Student: The target is an alpha/beta hydrolase fold family protein from Mycobacterium.

Its sequence is: MNTVNSKPRTVTFSGAGGITLVADEWNRGLAASADRPTVLMLHGGGQNRFSWKNTGQILADKGFHVVALDSRGHGDSDRAPDADYAVETLTSDVMHVLDAIGRPVIVIGASMGGLTGILVAHRPARKR

The starting minibinder is: MEEKIEKIVKKYGFRLLAYIEEGDNVIIIVSDVKRPERSLAISSGDIIVGPVYKMEIDDRTTKFINEAKKALKSN

The two are predicted to dock like this:
């Protein structure tokens, strides 16, 4: 039986250019079910992963594996080397995170995070 | 609002997995009853949701999304 209602853990992912991205993760190790893809949550500009604290916990309590990411230059994630905050680079960061998760993902994003999620969806086919 | 949304969800052959109020916005996650691996998220307002992996949008799903978004905009 998988654990539900667990506290989040702070985890890291590698981003484009080898930077470290920080995230909170709920229900690490939860076996995927047919109707429970991983939920990746992306904050808006000027915010951080804590914008999703309440929503992330609610989804985790409902049996979702949840990841709330700090985008480059936000929260605890690395700043961009050479100040590279281009939307293409933000999109590449998310693609690295999706590859590391390695299972089906739905993306929920606000403002900047929503745009990044749309751009990830328009990339050439990758296993996400 | 949730009760209204759940009726729309069931009408189109989906199951409501989550209903979340986030500030002034609502986020719902549903699965297709016939194909439960086909999950999608819908939101009101400024929250943008990306596509579910390998999801294809058919007429039924389009009509569901349109009706659900309309209901989310009302009071």

Tutor: Every structure and binding outcome here is a prediction, with no experimental measurement behind it.

Student: Should I expect the binder mutations Ser31Val and Pro51Glu together to boost binding?

Tutor: No, expect no change. Ser31, on the binder's second strand, only grazes target Asp35, and valine finds no lasting partner. Loop residue Pro51 brushes target Val105, Ile106, Ala121 and Arg128, while glutamate brushes only Val105. Binder Leu17 also loses contact with target Arg36, at no apparent net cost. The starting design remains our reference for comparison.

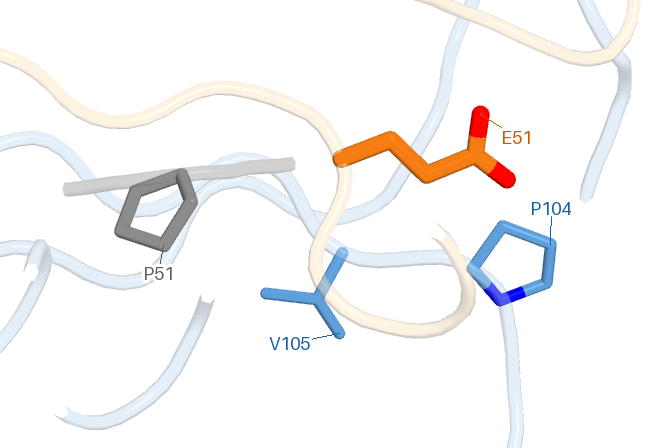
Pro51Glu near target Pro104 and Val105, with the old binder laid onto the new pose, the old side chain gray, the new one orange and target residues blue. These views use one predicted model apiece and draw its polar contacts as dashes; the text follows the consensus of the predictions, so the two can differ.

Student: Does Ile29Lys with Ile48Val weaken or strengthen binding?

Tutor: It greatly weakens predicted binding. In the reference, Ile29 on the second strand rests against target Leu59 and Phe64. Loop residue Ile48 makes a backbone hydrogen bond with target Gly109 and lies against Gly114 and Ile118. The new design cannot be placed reliably. A charge among hydrophobic residues is a plausible cause, but the two mutations' effects cannot be separated.

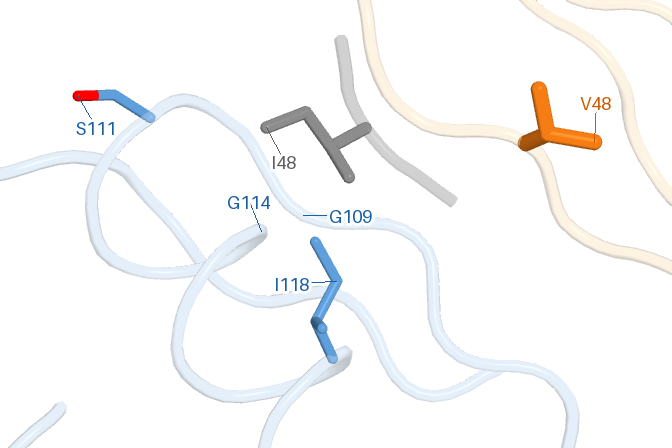
Ile48Val, laid onto the earlier design's pose, with target Gly109, Ser111, Gly114 and Ile118.

Student: Suppose Pro51Lys were present. Would this become a poorer binder?

Tutor: No, it is predicted to be about as good as before. Lysine keeps proline's faint contacts with target Val105 and Ile106 and drops those with Ala121 and Arg128. Either charge seems tolerated here, probably because the position is so lightly engaged.

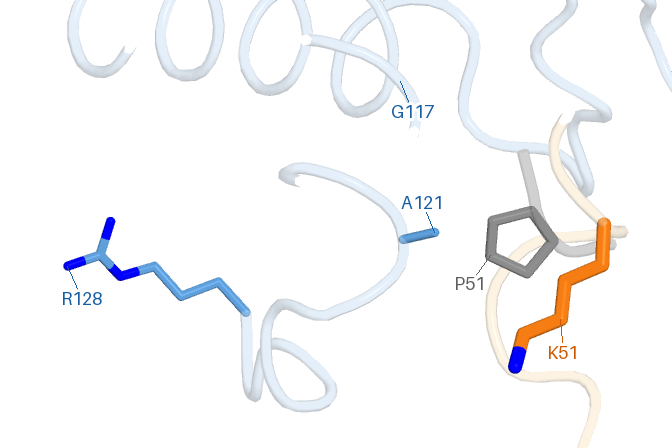
Pro51Lys with target Gly117, Ala121 and Arg128.

Student: How would you rate Ile29Gln for binding?

Tutor: Very harmful, most likely. Isoleucine sits against target Leu59 and Phe64, whereas with glutamine no dependable binding arrangement emerges. This mutation stands alone, so even an uncharged polar group appears unwelcome. A buried amide gives up hydrogen bonds with water, and those oily side chains cannot replace them.

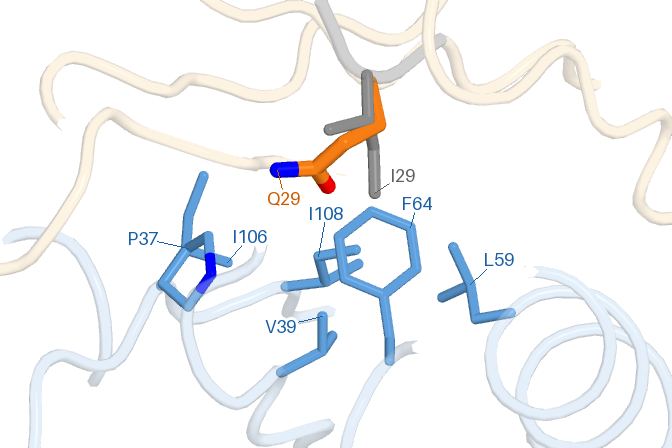
Ile29Gln among target Pro37, Val39, Leu59, Phe64, Ile106 and Ile108.

Student: Does Tyr53Phe reduce the binder's affinity for the target?

Tutor: No, predicted affinity seems steady. Tyr53, in a binder loop, leans on target Arg128. Phenylalanine, which lacks the hydroxyl, makes no persistent contact, suggesting that the Arg128 interaction contributes little.

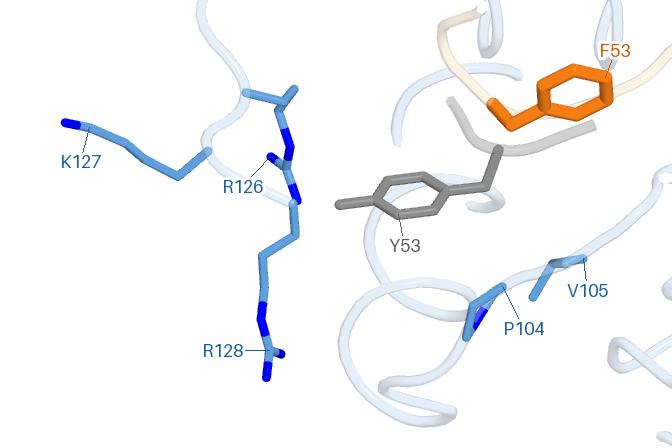
Tyr53Phe with target Pro104, Val105, Arg126, Lys127 and Arg128.

Student: Should I expect Ala41Ile to boost binding?

Tutor: No, expect a decline. Ala41, on the binder's third strand, just reaches target Ile106 and Ile108. With isoleucine, the binder's placement becomes uncertain. Although the neighbours are hydrophobic, there may be too little room for a larger side chain.

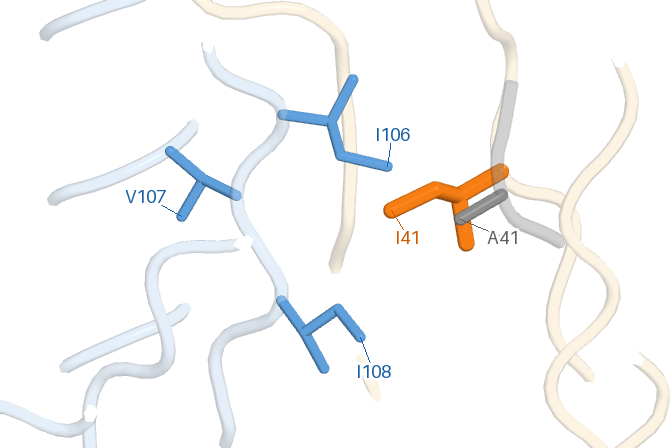
Ala41Ile beside target Ile106, Val107 and Ile108.

Student: Does Ala41Phe weaken or strengthen binding?

Tutor: It weakens it in the prediction. Alanine's light contact with target Ile106 and Ile108 again gives way to a complex too uncertain to interpret. Both a branched chain and an aromatic ring do worse, which points to bulk as the problem. Ala41 stays.

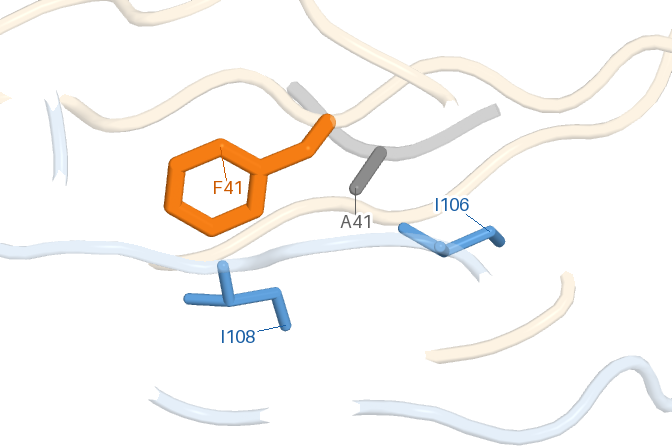
Ala41Phe beside target Ile106 and Ile108.

Student: Suppose the binder carried Glu22Asp. Would it bind more poorly?

Tutor: No, expect it to do about as well. This first-strand position hydrogen-bonds to target Thr55 with either acid, so the shorter one apparently reaches far enough. Elsewhere, binder Ala18 picks up target Phe64, while binder Leu17 lets go of Arg36 and Phe64.

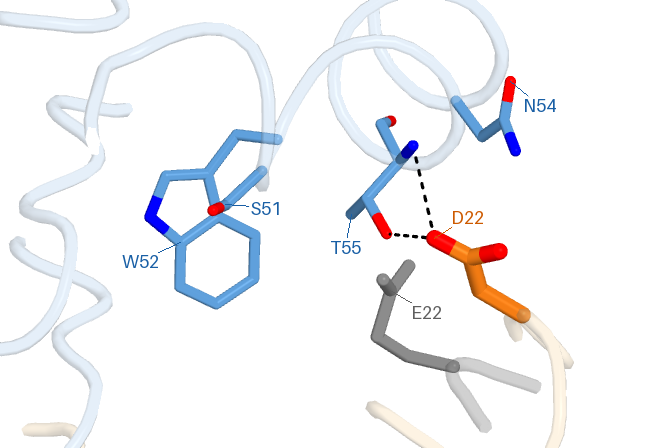
Glu22Asp with target Ser51, Trp52, Asn54 and Thr55.

Student: Rate Ala18Val for its effect on binding.

Tutor: Neutral, most likely. Ala18, on the first strand, touches target Lys62, and valine extends that to Leu59 and Phe64. Binder Glu37 also settles against target Ala34, but the salt bridge from binder Arg15 to target Asp35 disappears. The gains and the loss may offset each other.

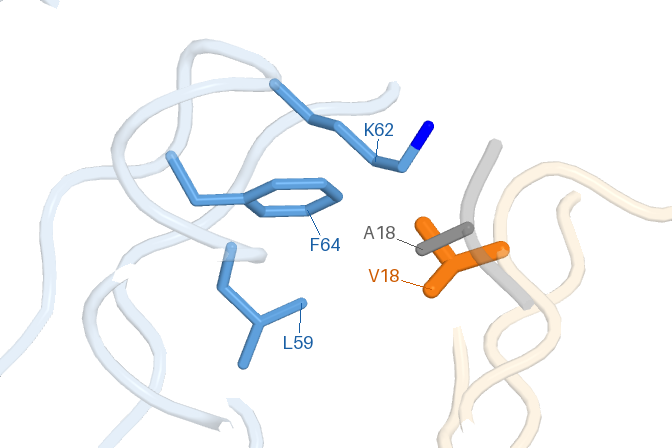
Ala18Val with target Leu59, Lys62 and Phe64.

Student: Does Met55Ile reduce affinity?

Tutor: No, computed affinity holds steady. Neither methionine nor isoleucine at this loop position keeps in touch with the target, which probably explains the indifference.

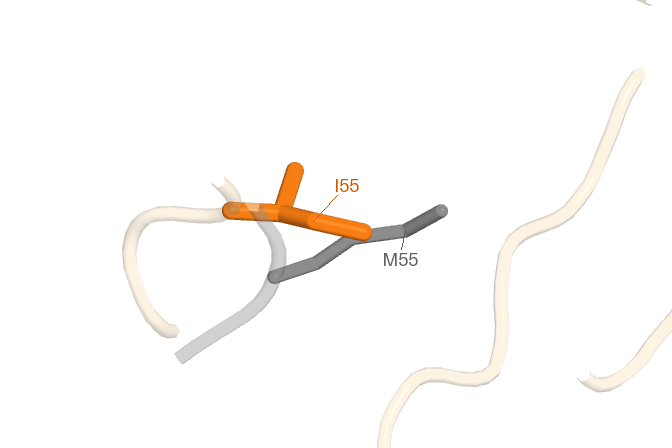
Met55Ile, with no target residue close enough to draw.

Student: Should I expect a boost from Ile29Val?

Tutor: No, expect no change. Valine is one carbon smaller and keeps target Phe64 while losing Leu59, and binder Glu37 gains packing against target Ala34. Set beside the glutamine result, this suggests that hydrophobic character matters more at position 29 than exact size.

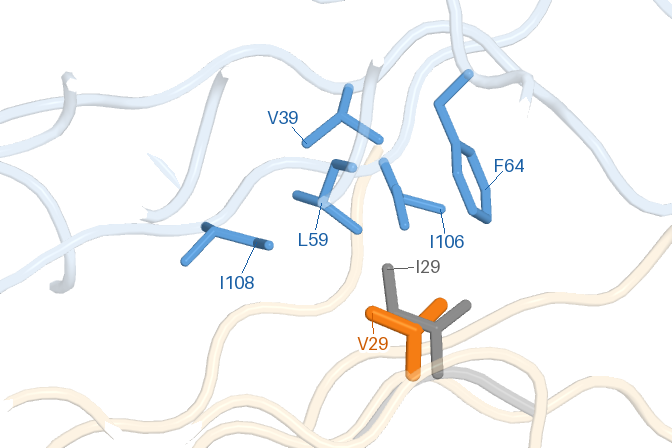
Ile29Val among target Val39, Leu59, Phe64, Ile106 and Ile108.

Student: Does Glu37Lys weaken or strengthen binding?

Tutor: Neither; modelled binding is steady. Glu37, in a binder loop, shares a backbone hydrogen bond with target Ala34. Lysine rests against Ala34 instead, and binder Leu17 loses target Asp35. The negative charge seems dispensable in this setting. The reference is still the starting design.

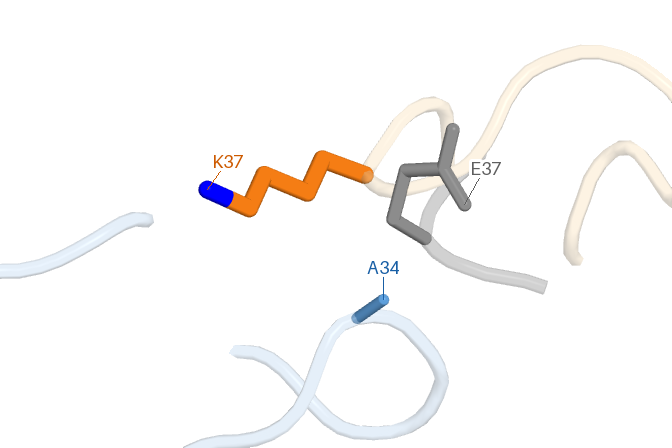
Glu37Lys next to target Ala34.

Student: Suppose Ser39Val were present. Would this become a poorer binder?

Tutor: No, a better one is predicted. Ser39, on the third strand, contacts target Pro37, and valine contacts both Pro37 and Asp35. Binder Glu37 gains packing against target Ala34, though binder Arg15 loses its salt bridge to Asp35. Valine favors strand conformations and offers a nonpolar surface to the proline ring, and either property could help. This design becomes the reference.

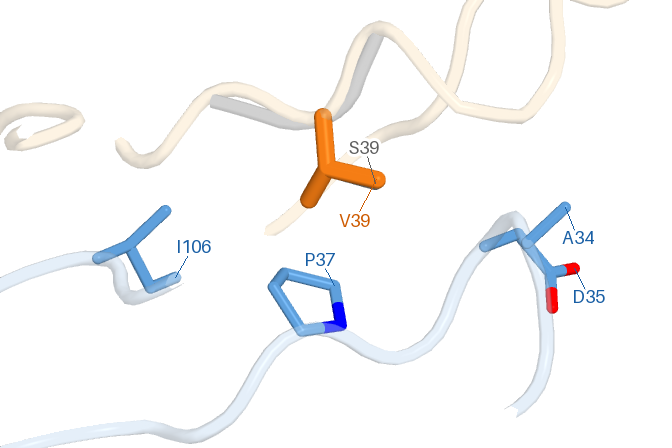
Ser39Val with target Ala34, Asp35, Pro37 and Ile106.

Student: How would you rate adding Glu22His and Val49Ala together?

Tutor: Beneficial to predicted binding, most likely. Histidine preserves glutamate's hydrogen bond to target Thr55 and adds contact with Trp52, which binder Ile47 stops touching. At loop position 49, alanine meets target Ile108 as valine does. An imidazole ring against tryptophan is an attractive explanation, but neither mutation appears alone, so the credit belongs to the pair. Both join Ser39Val in the reference.

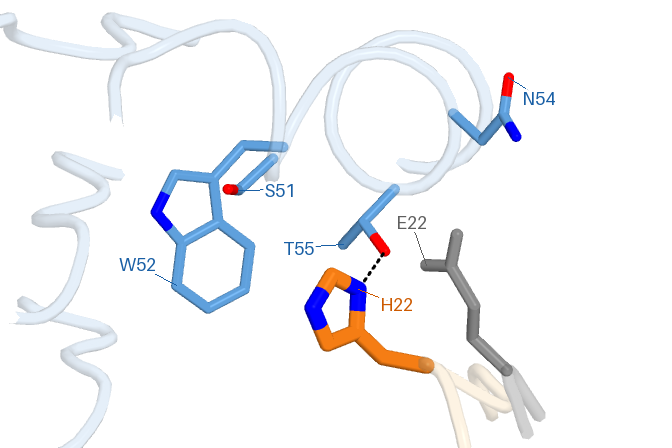
Glu22His with target Ser51, Trp52, Asn54 and Thr55.

Student: Does Pro51Ser reduce that design's affinity?

Tutor: No, affinity looks unchanged in the prediction. Serine skims target Val105, Ile106 and Ala121, just as proline does. Together with the glutamate and lysine designs, this suggests that the loop does not need proline's rigidity. The reference keeps Pro51.

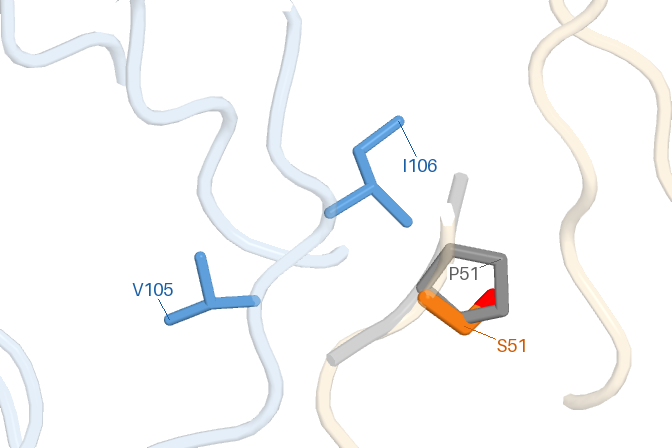
Pro51Ser beside target Val105 and Ile106.

Student: Should I expect Ile48Glu to boost binding?

Tutor: Yes, a large boost is predicted. Glutamate retains isoleucine's backbone hydrogen bond with target Gly109 and its packing against Gly114 and Ile118. The differences lie elsewhere. Binder Ile27 gains target Trp52, binder Ala41 fits against target Ile108, and binder Val52 trades target Leu98 for Pro37. Binder Ala49 leaves Ile108, and binder Gly50 loses its backbone bond to target Val107.

The binder seems to reseat itself, although these contacts do not explain why glutamate is favored. Ile48Glu is carried into the reference.

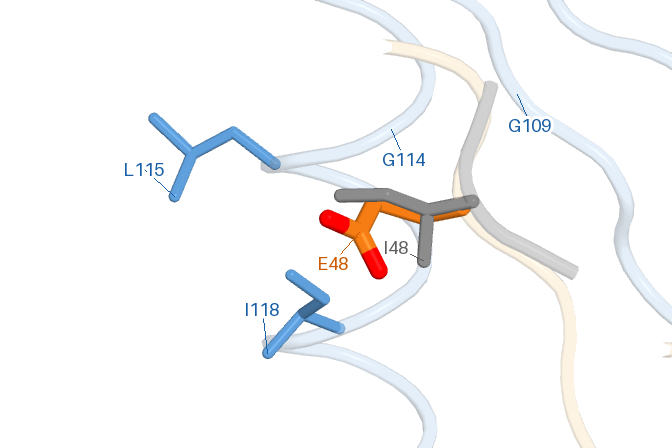
Ile48Glu with target Gly109, Gly114, Leu115 and Ile118.

Student: Does Glu37Ile weaken or strengthen binding?

Tutor: It weakens predicted binding sharply. Both residues lie against target Ala34, so the local contact does not explain it. However, the newly gained contacts of binder Ile27, Ala41 and Val52 with target Trp52, Ile108 and Pro37 all vanish. Binder Gly50 regains its bond to target Val107, while Val52 returns to target Leu98 and forms a backbone bond with Val105.

The mutation may undo the reseating. Since lysine is tolerated here in the starting design, we cannot conclude that a negative charge is required. Glu37 stays.

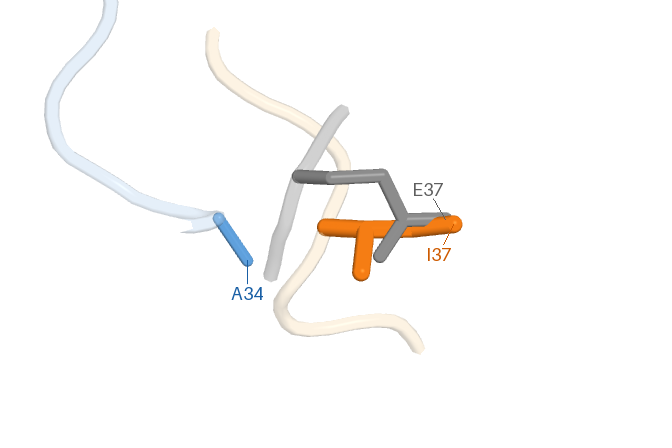
Glu37Ile next to target Ala34.

Student: Which design is best overall?

Tutor: The one carrying Glu22His, Ser39Val, Ile48Glu and Val49Ala. It is predicted to bind far better than the start, with a confidently modelled interface.

Its sequence is: MEEKIEKIVKKYGFRLLAYIEHGDNVIIIVSDVKRPERVLAISSGDIEAGPVYKMEIDDRTTKFINEAKKALKSN

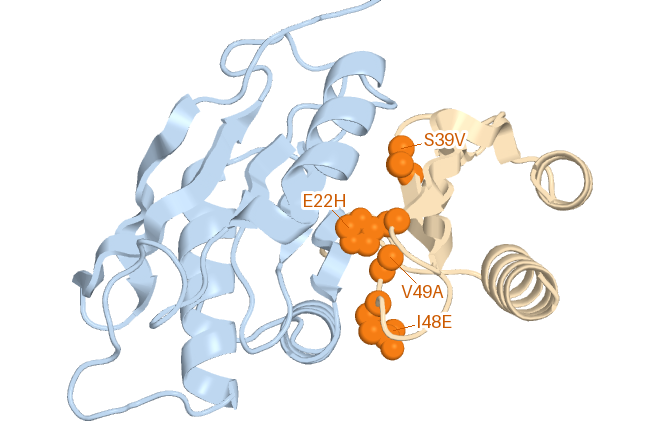
The whole final complex, with the target pale blue, the binder pale orange and the side chains that differ from the start as orange spheres.

Student: What does this target want from a binder?

Tutor: The predictions favor a largely hydrophobic strand face. Binder Leu17, Ile20, Ile27 and Ile29 together cover target Trp52, Ile58, Leu59, Phe64 and Ile108. Position 29 suits isoleucine or valine, position 39 prefers valine to serine beside target Pro37, and position 41 does best as a small alanine. His22, reaching target Trp52 and Thr55, is favored in combination with Ala49.

In the binder's loop, Asp46, Glu48 and Tyr53 make backbone hydrogen bonds with target Ser111, Gly109 and Val105, respectively, and glutamate at 48 gives the largest predicted gain. Positions 51 and 55 seem permissive.

The predictions argue against a polar side chain at 29, bulk at 41 and, at least alongside Glu48, isoleucine at 37. They favor added hydrophobic surface only where it appears to fit without unsettling the rest of the interface.